Q: What is the target?

A: A GreA/GreB family transcription elongation factor from Paenibacillus, possibly just one domain of it. The binder is a nanobody, numbered sequentially along its chain, as is the target.

Q: The target sequence is MNRSLDASIATSLIEQLVFFDEQRQSLLERFYPDHHRDRRRIEQLMNRYRNRLEQIIAGNNTNTLEHTVLIGSYVKVRNEEDGTMESYCLVLPDDANMEEHCISFLSPIGQELLLSDKGQTITVQTPAGSYQLIVAEIDFHLPA

The starting nanobody is EVQLVESGGGLVQAGGSLRLSCVASGIKFLSFSMAWYRQPPGNERDWVATIRRGKTKYADSVKGRFTVSRDNAKNTLYLQMNSLEPEDTATYYCWDEGLVIWGQGTLVTVSS

Backbone model:
């Protein structure tokens, strides 16, 4: 039995859809201006996310919220290097803050977490090297 | 209002040392992963050093000469630069990986 999306959650997801439809270009110019080597890759990520949001909203069930990382997800990951657990909340850039462990979806970890599935191993690549995280838990709830 | 502000740049003779600071304001905590980048005149921004959860990594060109560190109580990231060479001349930028914010940069000029 699939649960329907709560009205507040559905509204939050629709607001994200509108945000990406209206603000995508502004966000790109701010963080990945013309000639930035990653601009095309980030555009593709935003497009994939926007399209997935549309599918989730149309499907109208909560199963995805426990299995796929979205903006607004609370995620626990296991670091493969030493087995430690790390917790993050994935947010839009202006909502990022480390007091609540909220990282931008544009951060290297955030980019790989976005749209990842529970149980998936993600690889975060940085100039300092790469490391692997396993997506252990995914929860979604509105900010207080 | 959220800012990273670098300081400590300047003109130095080859072989000298400088210590750069990056102070955060408008935020209570820096991310677990912070980095220094540099942009030589006329070139792209290159990675210099990263500190993540107490572990440090360095670009080959600076290894053994530069040390990255942080003081979480002061919300400050440091870069100690020793044995400076003219090739180290660049604008140095502080980067907060989780928040995806850059500092404004501080110019380091190394003369021969």
């Amino acid at each position: 039995m699939n649960r329907s999306l709560d009205a507040s959650i559905a509204t939050s997801l629709i607001e994200q859809l509108v945000f990406f439809d209206e603000q995508r270009q502004s966000l790109l110019e701010r963080f990945y201006p013309d000639h930035h080597r990653d601009r095309r890759r980030i555009e593709q990520l935003m497009n994939r996310y926007r399209n997935r949001l549309e599918q989730i909203i149309a499907g109208n069930n909560t199963n995805t919220l426990e299995h796929t990382v979205l903006i607004g997800s609370y995620v626990k990951v296991r670091n493969e290097e030493d087995g430690t657990m790390e917790s993050y909340c994935l947010v839009l850039p202006d909502d990022a803050n480390m007091e609540e462990h909220c990282i931008s979806f544009l951060s290297p970890i955030g980019q790989e977490l976005l749209l990842s599935d529970k149980g998936q191993t993600i690889t975060v690549q940085t100039p300092a090297g790469s490391y692997q995280l396993i997506v252990a838990e995914i929860d979604f709830h509105l900010p207080a | 209002e959220v800012q990273l502000v670098e300081s400590g740049g300047g003109l130095v003779q080859a072989g000298g040392s400088l210590r750069l600071s990056c102070v955060a304001s408008g935020i209570k905590f820096l991310s677990f992963s912070m980095a220094w980048y540099r942009q030589p005149p006329g070139n792209e921004r290159d990675w210099v050093a990263t500190i993540r959860r107490g572990k440090t990594k360095y670009a080959d060109s600076v290894k053994g000469r530069f040390t990255v560190s942080r003081d979480n109580a002061k919300n400050t990231l440091y870069l100690q630069m020793n044995s400076l060479e003219p090739e180290d001349t660049a604008t140095y930028y502080c980067w907060d990986e989780g928040l995806v914010i850059w500092g404004q940069g501080t110019l380091v000029t190394v003369s021969s």

Where does it sit?

A: Its CDR1 lies by the target's loop around Met98, CDR2 faces the target's Glu86, Ala128 and Tyr131, and CDR3 runs along the target's Ser104 to Pro108. All structures and binding changes here are computed, not measured.

Q: In the first round, how does E97V/G98T affect affinity?

A: Predicted affinity falls sharply. In the starting CDR3, Glu97 rests against the target's Pro108, and Gly98 forms a backbone hydrogen bond with the target's Ser104. The variant has no reliable pose. Two beta-branched residues may restrict this loop, but their effects cannot be separated.

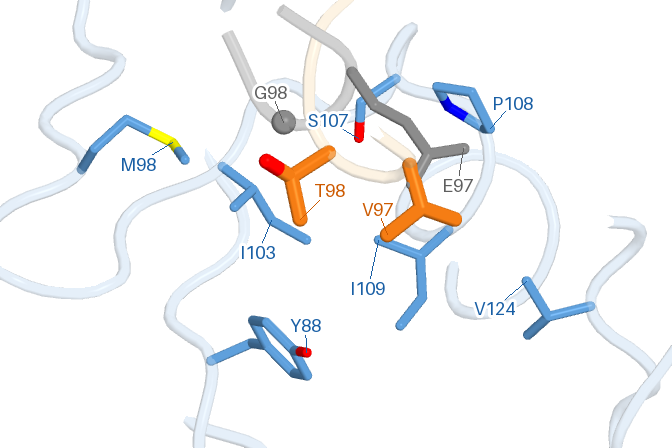
E97V/G98T near the target's Ile103, Ser107 and Pro108, with old side chains gray, new ones orange and target residues blue. These views use one predicted model apiece and draw its polar contacts as dashes; some don't hold up in repeat predictions, and the text doesn't count them.

Q: Would F29Y/E97M disrupt binding?

A: Yes, severely, the prediction says. CDR1's Phe29 originally lies against the target's Met98 and Glu99. The changes add a hydroxyl to that ring and remove the charge beside the target's Pro108. No convincing complex emerges to show which matters.

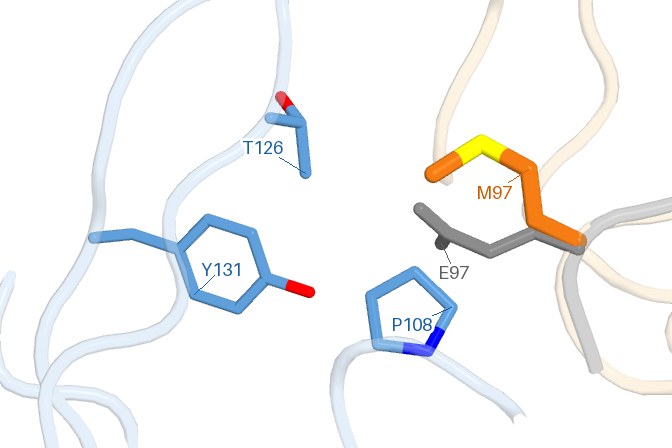
E97M overlaid on the earlier pose, with the target's Pro108, Thr126 and Tyr131.

Q: Is T50I/L99I worth making?

A: Probably not; binding is predicted to fall. In CDR2, Ile50 keeps threonine's contact with the target's Ala128 and adds Pro127. In CDR3, Leu99 lay against the target's Ala96 and Asn97, whereas Ile99 only grazes Ser107 and Pro108. The nanobody shifts: its Tyr37 and Trp95 reach the target's Pro127, but its Phe29 and Ser31 leave the target's Met98. Losing that CDR1 grip may outweigh the gains.

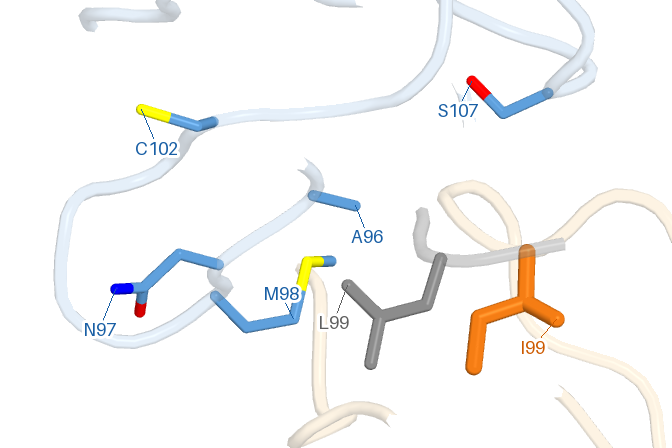
L99I with the target's Ala96, Asn97 and Ser107.

Q: Is L30Y/S31F affinity-enhancing, affinity-reducing or neutral?

A: Strongly affinity-reducing, as modelled. In CDR1, Leu30 brushes the target's Met98 and the small Ser31 sits against it. With aromatic rings at both positions, no dependable pose is found, possibly because of crowding.

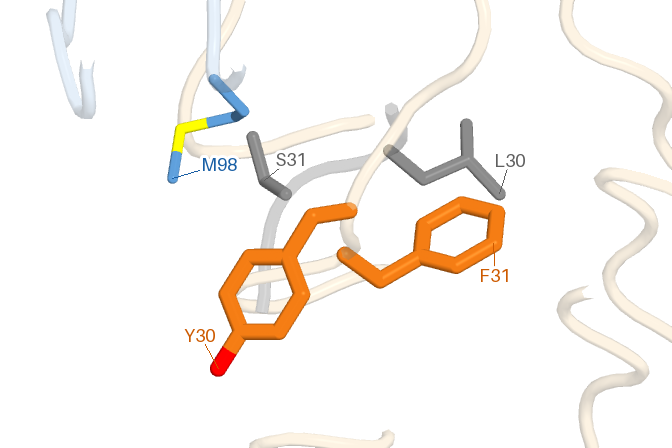
L30Y/S31F overlaid on the earlier pose, beside the target's Met98.

Q: After L30I/F32I, how well does the nanobody bind?

A: Probably better than before, and this becomes the best design so far. Ile30 brushes the target's Met98 much as leucine did. Phe32 lay against that methionine, while Ile32 only skims the target's Tyr88. Over in CDR2, Arg53 gains a salt bridge to the target's Asp82 and a hydrogen bond to Thr84. A slimmer CDR1 may let CDR2 settle better, though neither change alone can take the credit.

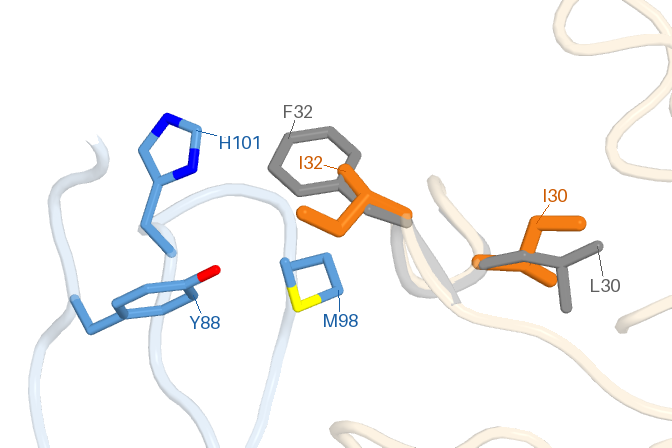
L30I/F32I with the target's Tyr88, Met98 and His101.

Q: Does K28F/F29L strengthen or weaken the complex?

A: It is predicted to weaken it greatly. CDR1's Lys28 forms a salt bridge with the target's Glu99, and Phe29 covers the target's Met98 and Glu99. The changes remove both the charge and the ring at 29, two plausible holds on one loop, and the pose becomes uncertain.

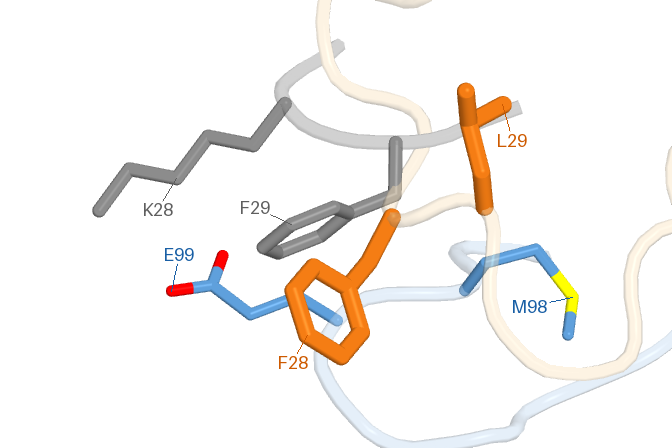
K28F/F29L overlaid on the earlier pose, with the target's Met98 and Glu99.

Q: What is the effect of G98L/L99S on affinity?

A: Computed affinity drops steeply. The changes add bulk where the binder's Gly98 pairs with the backbone of the target's Ser104, and put a small polar residue where Leu99 meets the target's Ala96 and Asn97. With no trustworthy pose, the cause stays unresolved.

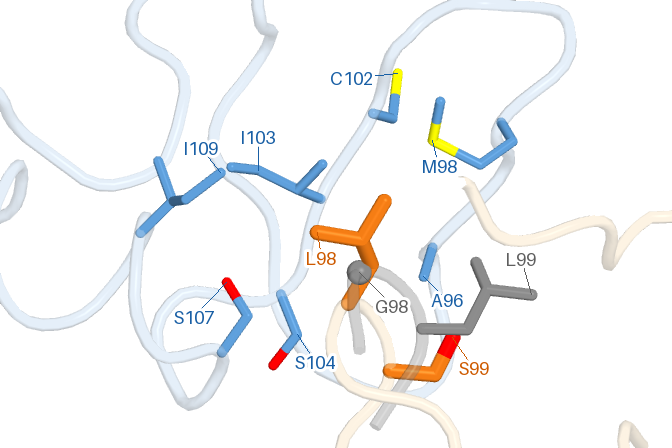
G98L/L99S with the target's Ala96, Ile103 and Ser104.

Q: Would S31M/R52H disrupt binding?

A: Yes, heavy disruption is expected. CDR2's Arg52 forms a salt bridge with the target's Glu86 and both hydrogen-bonds to and lies against Tyr131. Histidine is shorter and mostly uncharged, so it is unlikely to do all that. Met31 also adds bulk by the target's Met98. Either could explain why no clear pose remains.

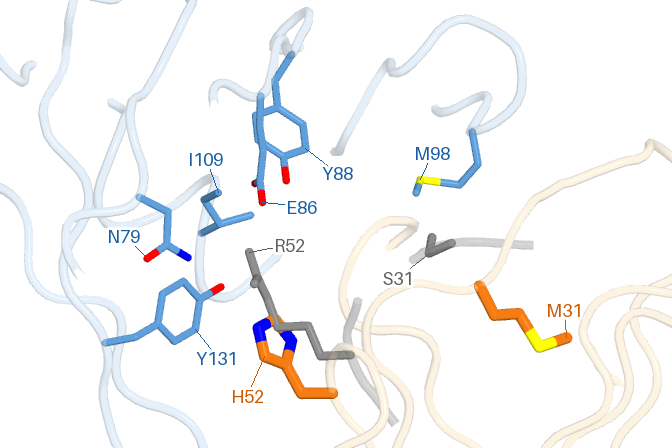
S31M/R52H with the target's Glu86, Met98 and Tyr131.

Q: Is I32W/E97I worth considering?

A: Probably not; a large loss of binding is predicted. Tryptophan puts a big ring where the binder's Ile32 skims the target's Tyr88, and isoleucine replaces the glutamate against the target's Pro108. The variant cannot be placed reliably. Every hydrophobic replacement for Glu97 has fared badly, though always alongside another change.

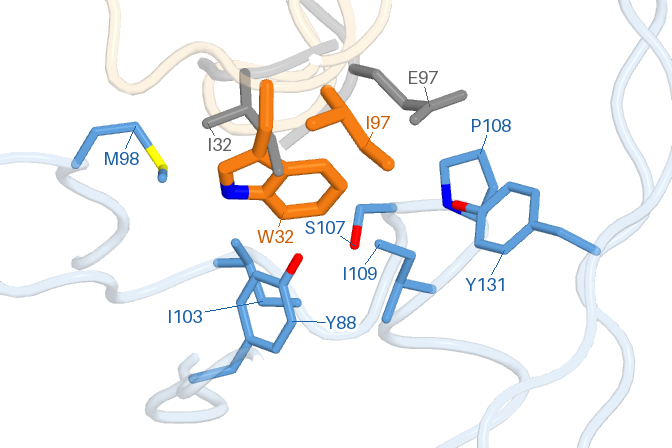
I32W/E97I overlaid on the earlier pose, with the target's Tyr88, Met98 and Pro108.

Q: How would you classify G54D/E97D?

A: Affinity-reducing, by prediction. Position 54 in CDR2 has no lasting target contact as either residue, and Asp97 still meets the target's Pro108. The binder's Ile32 moves closer to the target's Tyr88, but its Arg53 loses the hydrogen bond to the target's Thr84. These small differences do not clearly explain the decline.

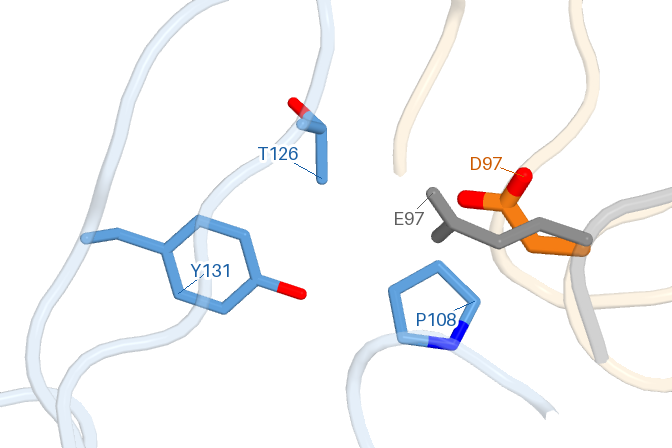
E97D with the target's Pro108, Thr126 and Tyr131.

Q: How well does it bind after F29Y/I32L?

A: Probably less well than before. Tyr29 keeps the target's Glu99 but loses Met98, and Leu32 trades the target's Tyr88 for His101. The binder's Arg52 and Arg53 gain hydrogen bonds to that Tyr88, but Arg53 gives up the target's Asp82 and Thr84. Both variants with Tyr29 fall behind, hinting that a plain phenyl ring suits the methionine better.

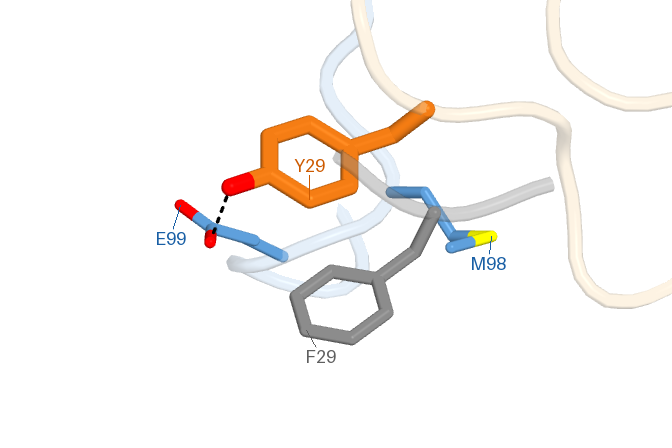
F29Y with the target's Met98 and Glu99.

Q: Does K28F/L99G strengthen or weaken the complex?

A: It strengthens the modelled complex and is carried forward. Phe28 gives up lysine's salt bridge to the target's Glu99 and lies against Asn97, which Gly99, like Ala96, now touches only lightly. The binder's Phe29 gains a backbone hydrogen bond to the target's Asn97 and a contact with Glu100. Its Arg52 bonds to the target's Tyr88, while its Ser31 leaves the target's Met98.

Removing the leucine may make room for CDR1 at the target's Asn97. K28F also appeared in the poor sixth round, so its value may depend on keeping Phe29, having Gly99, or both.

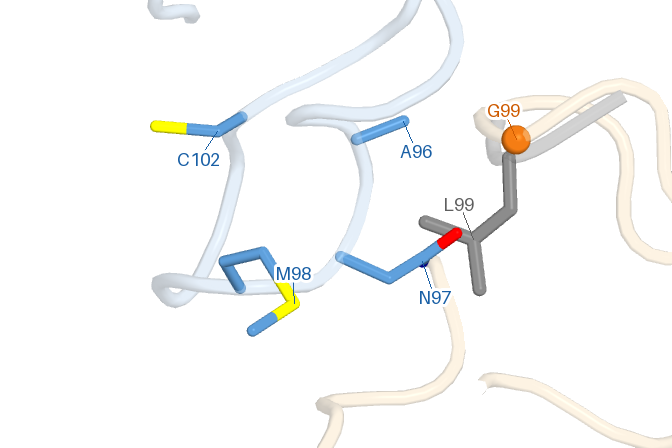
L99G with the target's Ala96, Asn97 and Met98.

Q: What does I32T do to affinity?

A: Predicted affinity increases, making this the best design so far. Ile32, by now resting on the target's Tyr88, becomes a threonine that meets the target's Glu100. A smaller, polar side chain plausibly suits that acidic neighbor. In the framework, Glu1 gains a salt bridge to the target's Arg30, despite nearing the like-charged Asp94, and Val2 reaches the target's Asn97. The binder's Trp95 loses the target's Pro108. This single change earns the credit, though part of its effect may be indirect.

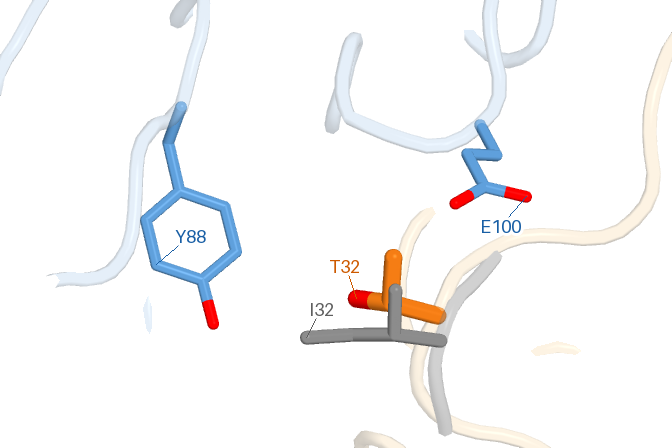
I32T with the target's Tyr88 and Glu100.

Q: Would G98L/G99I disrupt binding?

A: Yes, binding is predicted to weaken. Leu98 keeps the backbone bond to the target's Ser104 and adds contacts with Met98 and Ile103. Ile99 presses against the target's Ala96, Asn97 and Met98, closer than glycine came. Other contacts appear too, including a salt bridge from the binder's Lys55 to the target's Glu81, but the binder's Glu1 and Val2 lose their partners. Leucine can evidently fit at 98, yet a bulkier CDR3 may push the nanobody's N-terminus away.

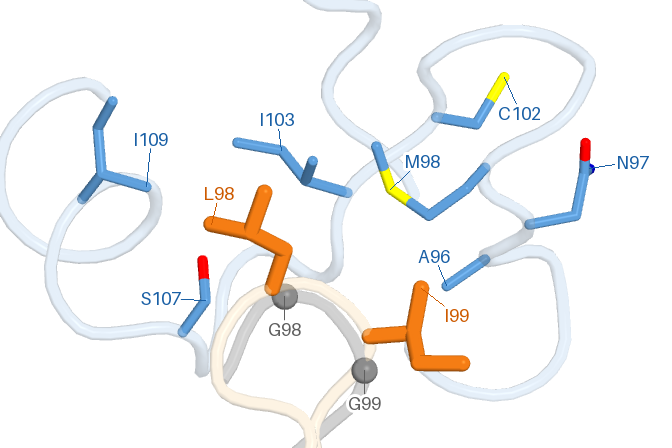
G98L/G99I with the target's Ala96, Asn97, Met98 and Ile103.

Q: Is R52W/K57W worth trying?

A: Probably not; binding is expected to fall sharply. In CDR2, Arg52 engages the target's Glu86, Tyr88 and Tyr131, while Lys57 lies along the target's Ala128 and hydrogen-bonds to its backbone. Tryptophans supply neither the charge nor the flexible reach, which may be why no credible pose is found.

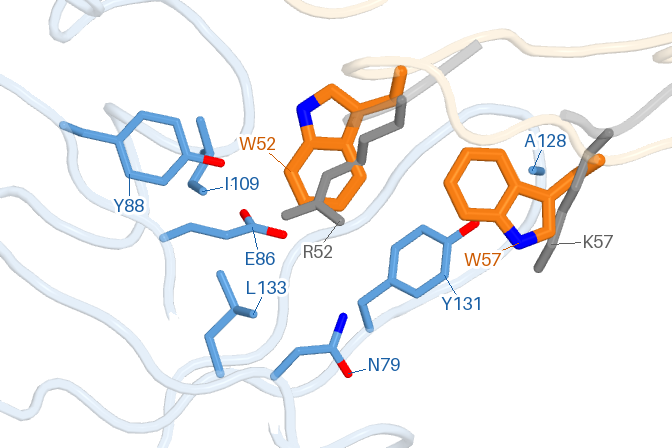
R52W/K57W with the target's Glu86, Tyr88, Ala128 and Tyr131.

Q: Does V100S count as affinity-enhancing, affinity-reducing or neutral?

A: Strongly affinity-reducing in the prediction. CDR3's Val100 nestles against the target's Phe31, Leu106 and Ser107, a largely hydrophobic patch. Serine is smaller and polar, and this change alone leaves no well-defined pose, suggesting that the valine is an anchor.

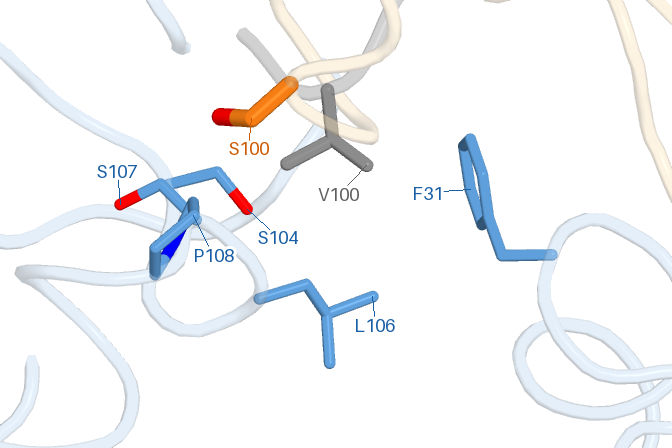
V100S with the target's Phe31, Leu106 and Ser107.

Q: Which design is best overall?

A: The one from round thirteen, carrying K28F/L30I/F32T/L99G relative to the start. It is predicted to bind far better than the starting nanobody, with a confidently modelled interface.

Its sequence is EVQLVESGGGLVQAGGSLRLSCVASGIFFISTSMAWYRQPPGNERDWVATIRRGKTKYADSVKGRFTVSRDNAKNTLYLQMNSLEPEDTATYYCWDEGGVIWGQGTLVTVSS

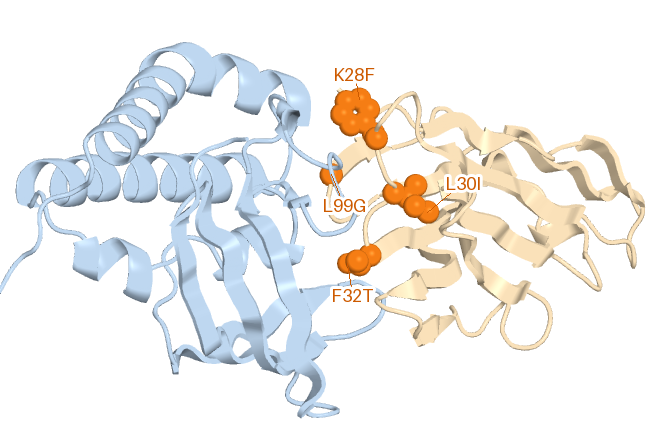
The whole final complex, with the target pale blue, the binder pale orange and side chains that differ from the start as orange spheres.

Q: What does this target want from a binder?

A: The predictions favor a hydrophobic side chain at binder position 100, against the target's Phe31 and Leu106, and a small polar one at 32, by the target's Glu100. These have the clearest support, from single changes.

The remaining evidence comes from paired changes and modelled contacts. It favors phenylalanine at 29 over the target's Met98, and phenylalanine at 28 together with glycine at 99 around the target's Asn97. CDR2 does best with long, positive side chains: Arg52 and Arg53 at the target's Glu86, and Lys57 at the target's Ala128. In CDR3, the favored designs keep Glu97 by the target's Pro108 and Gly98 paired with the target's Ser104.

The predictions argue against serine at binder position 100 and, more tentatively, against large rings at 30 to 32, replacing Arg52 or Glu97, and adding bulk at 98 and 99, even when it brings extra contacts.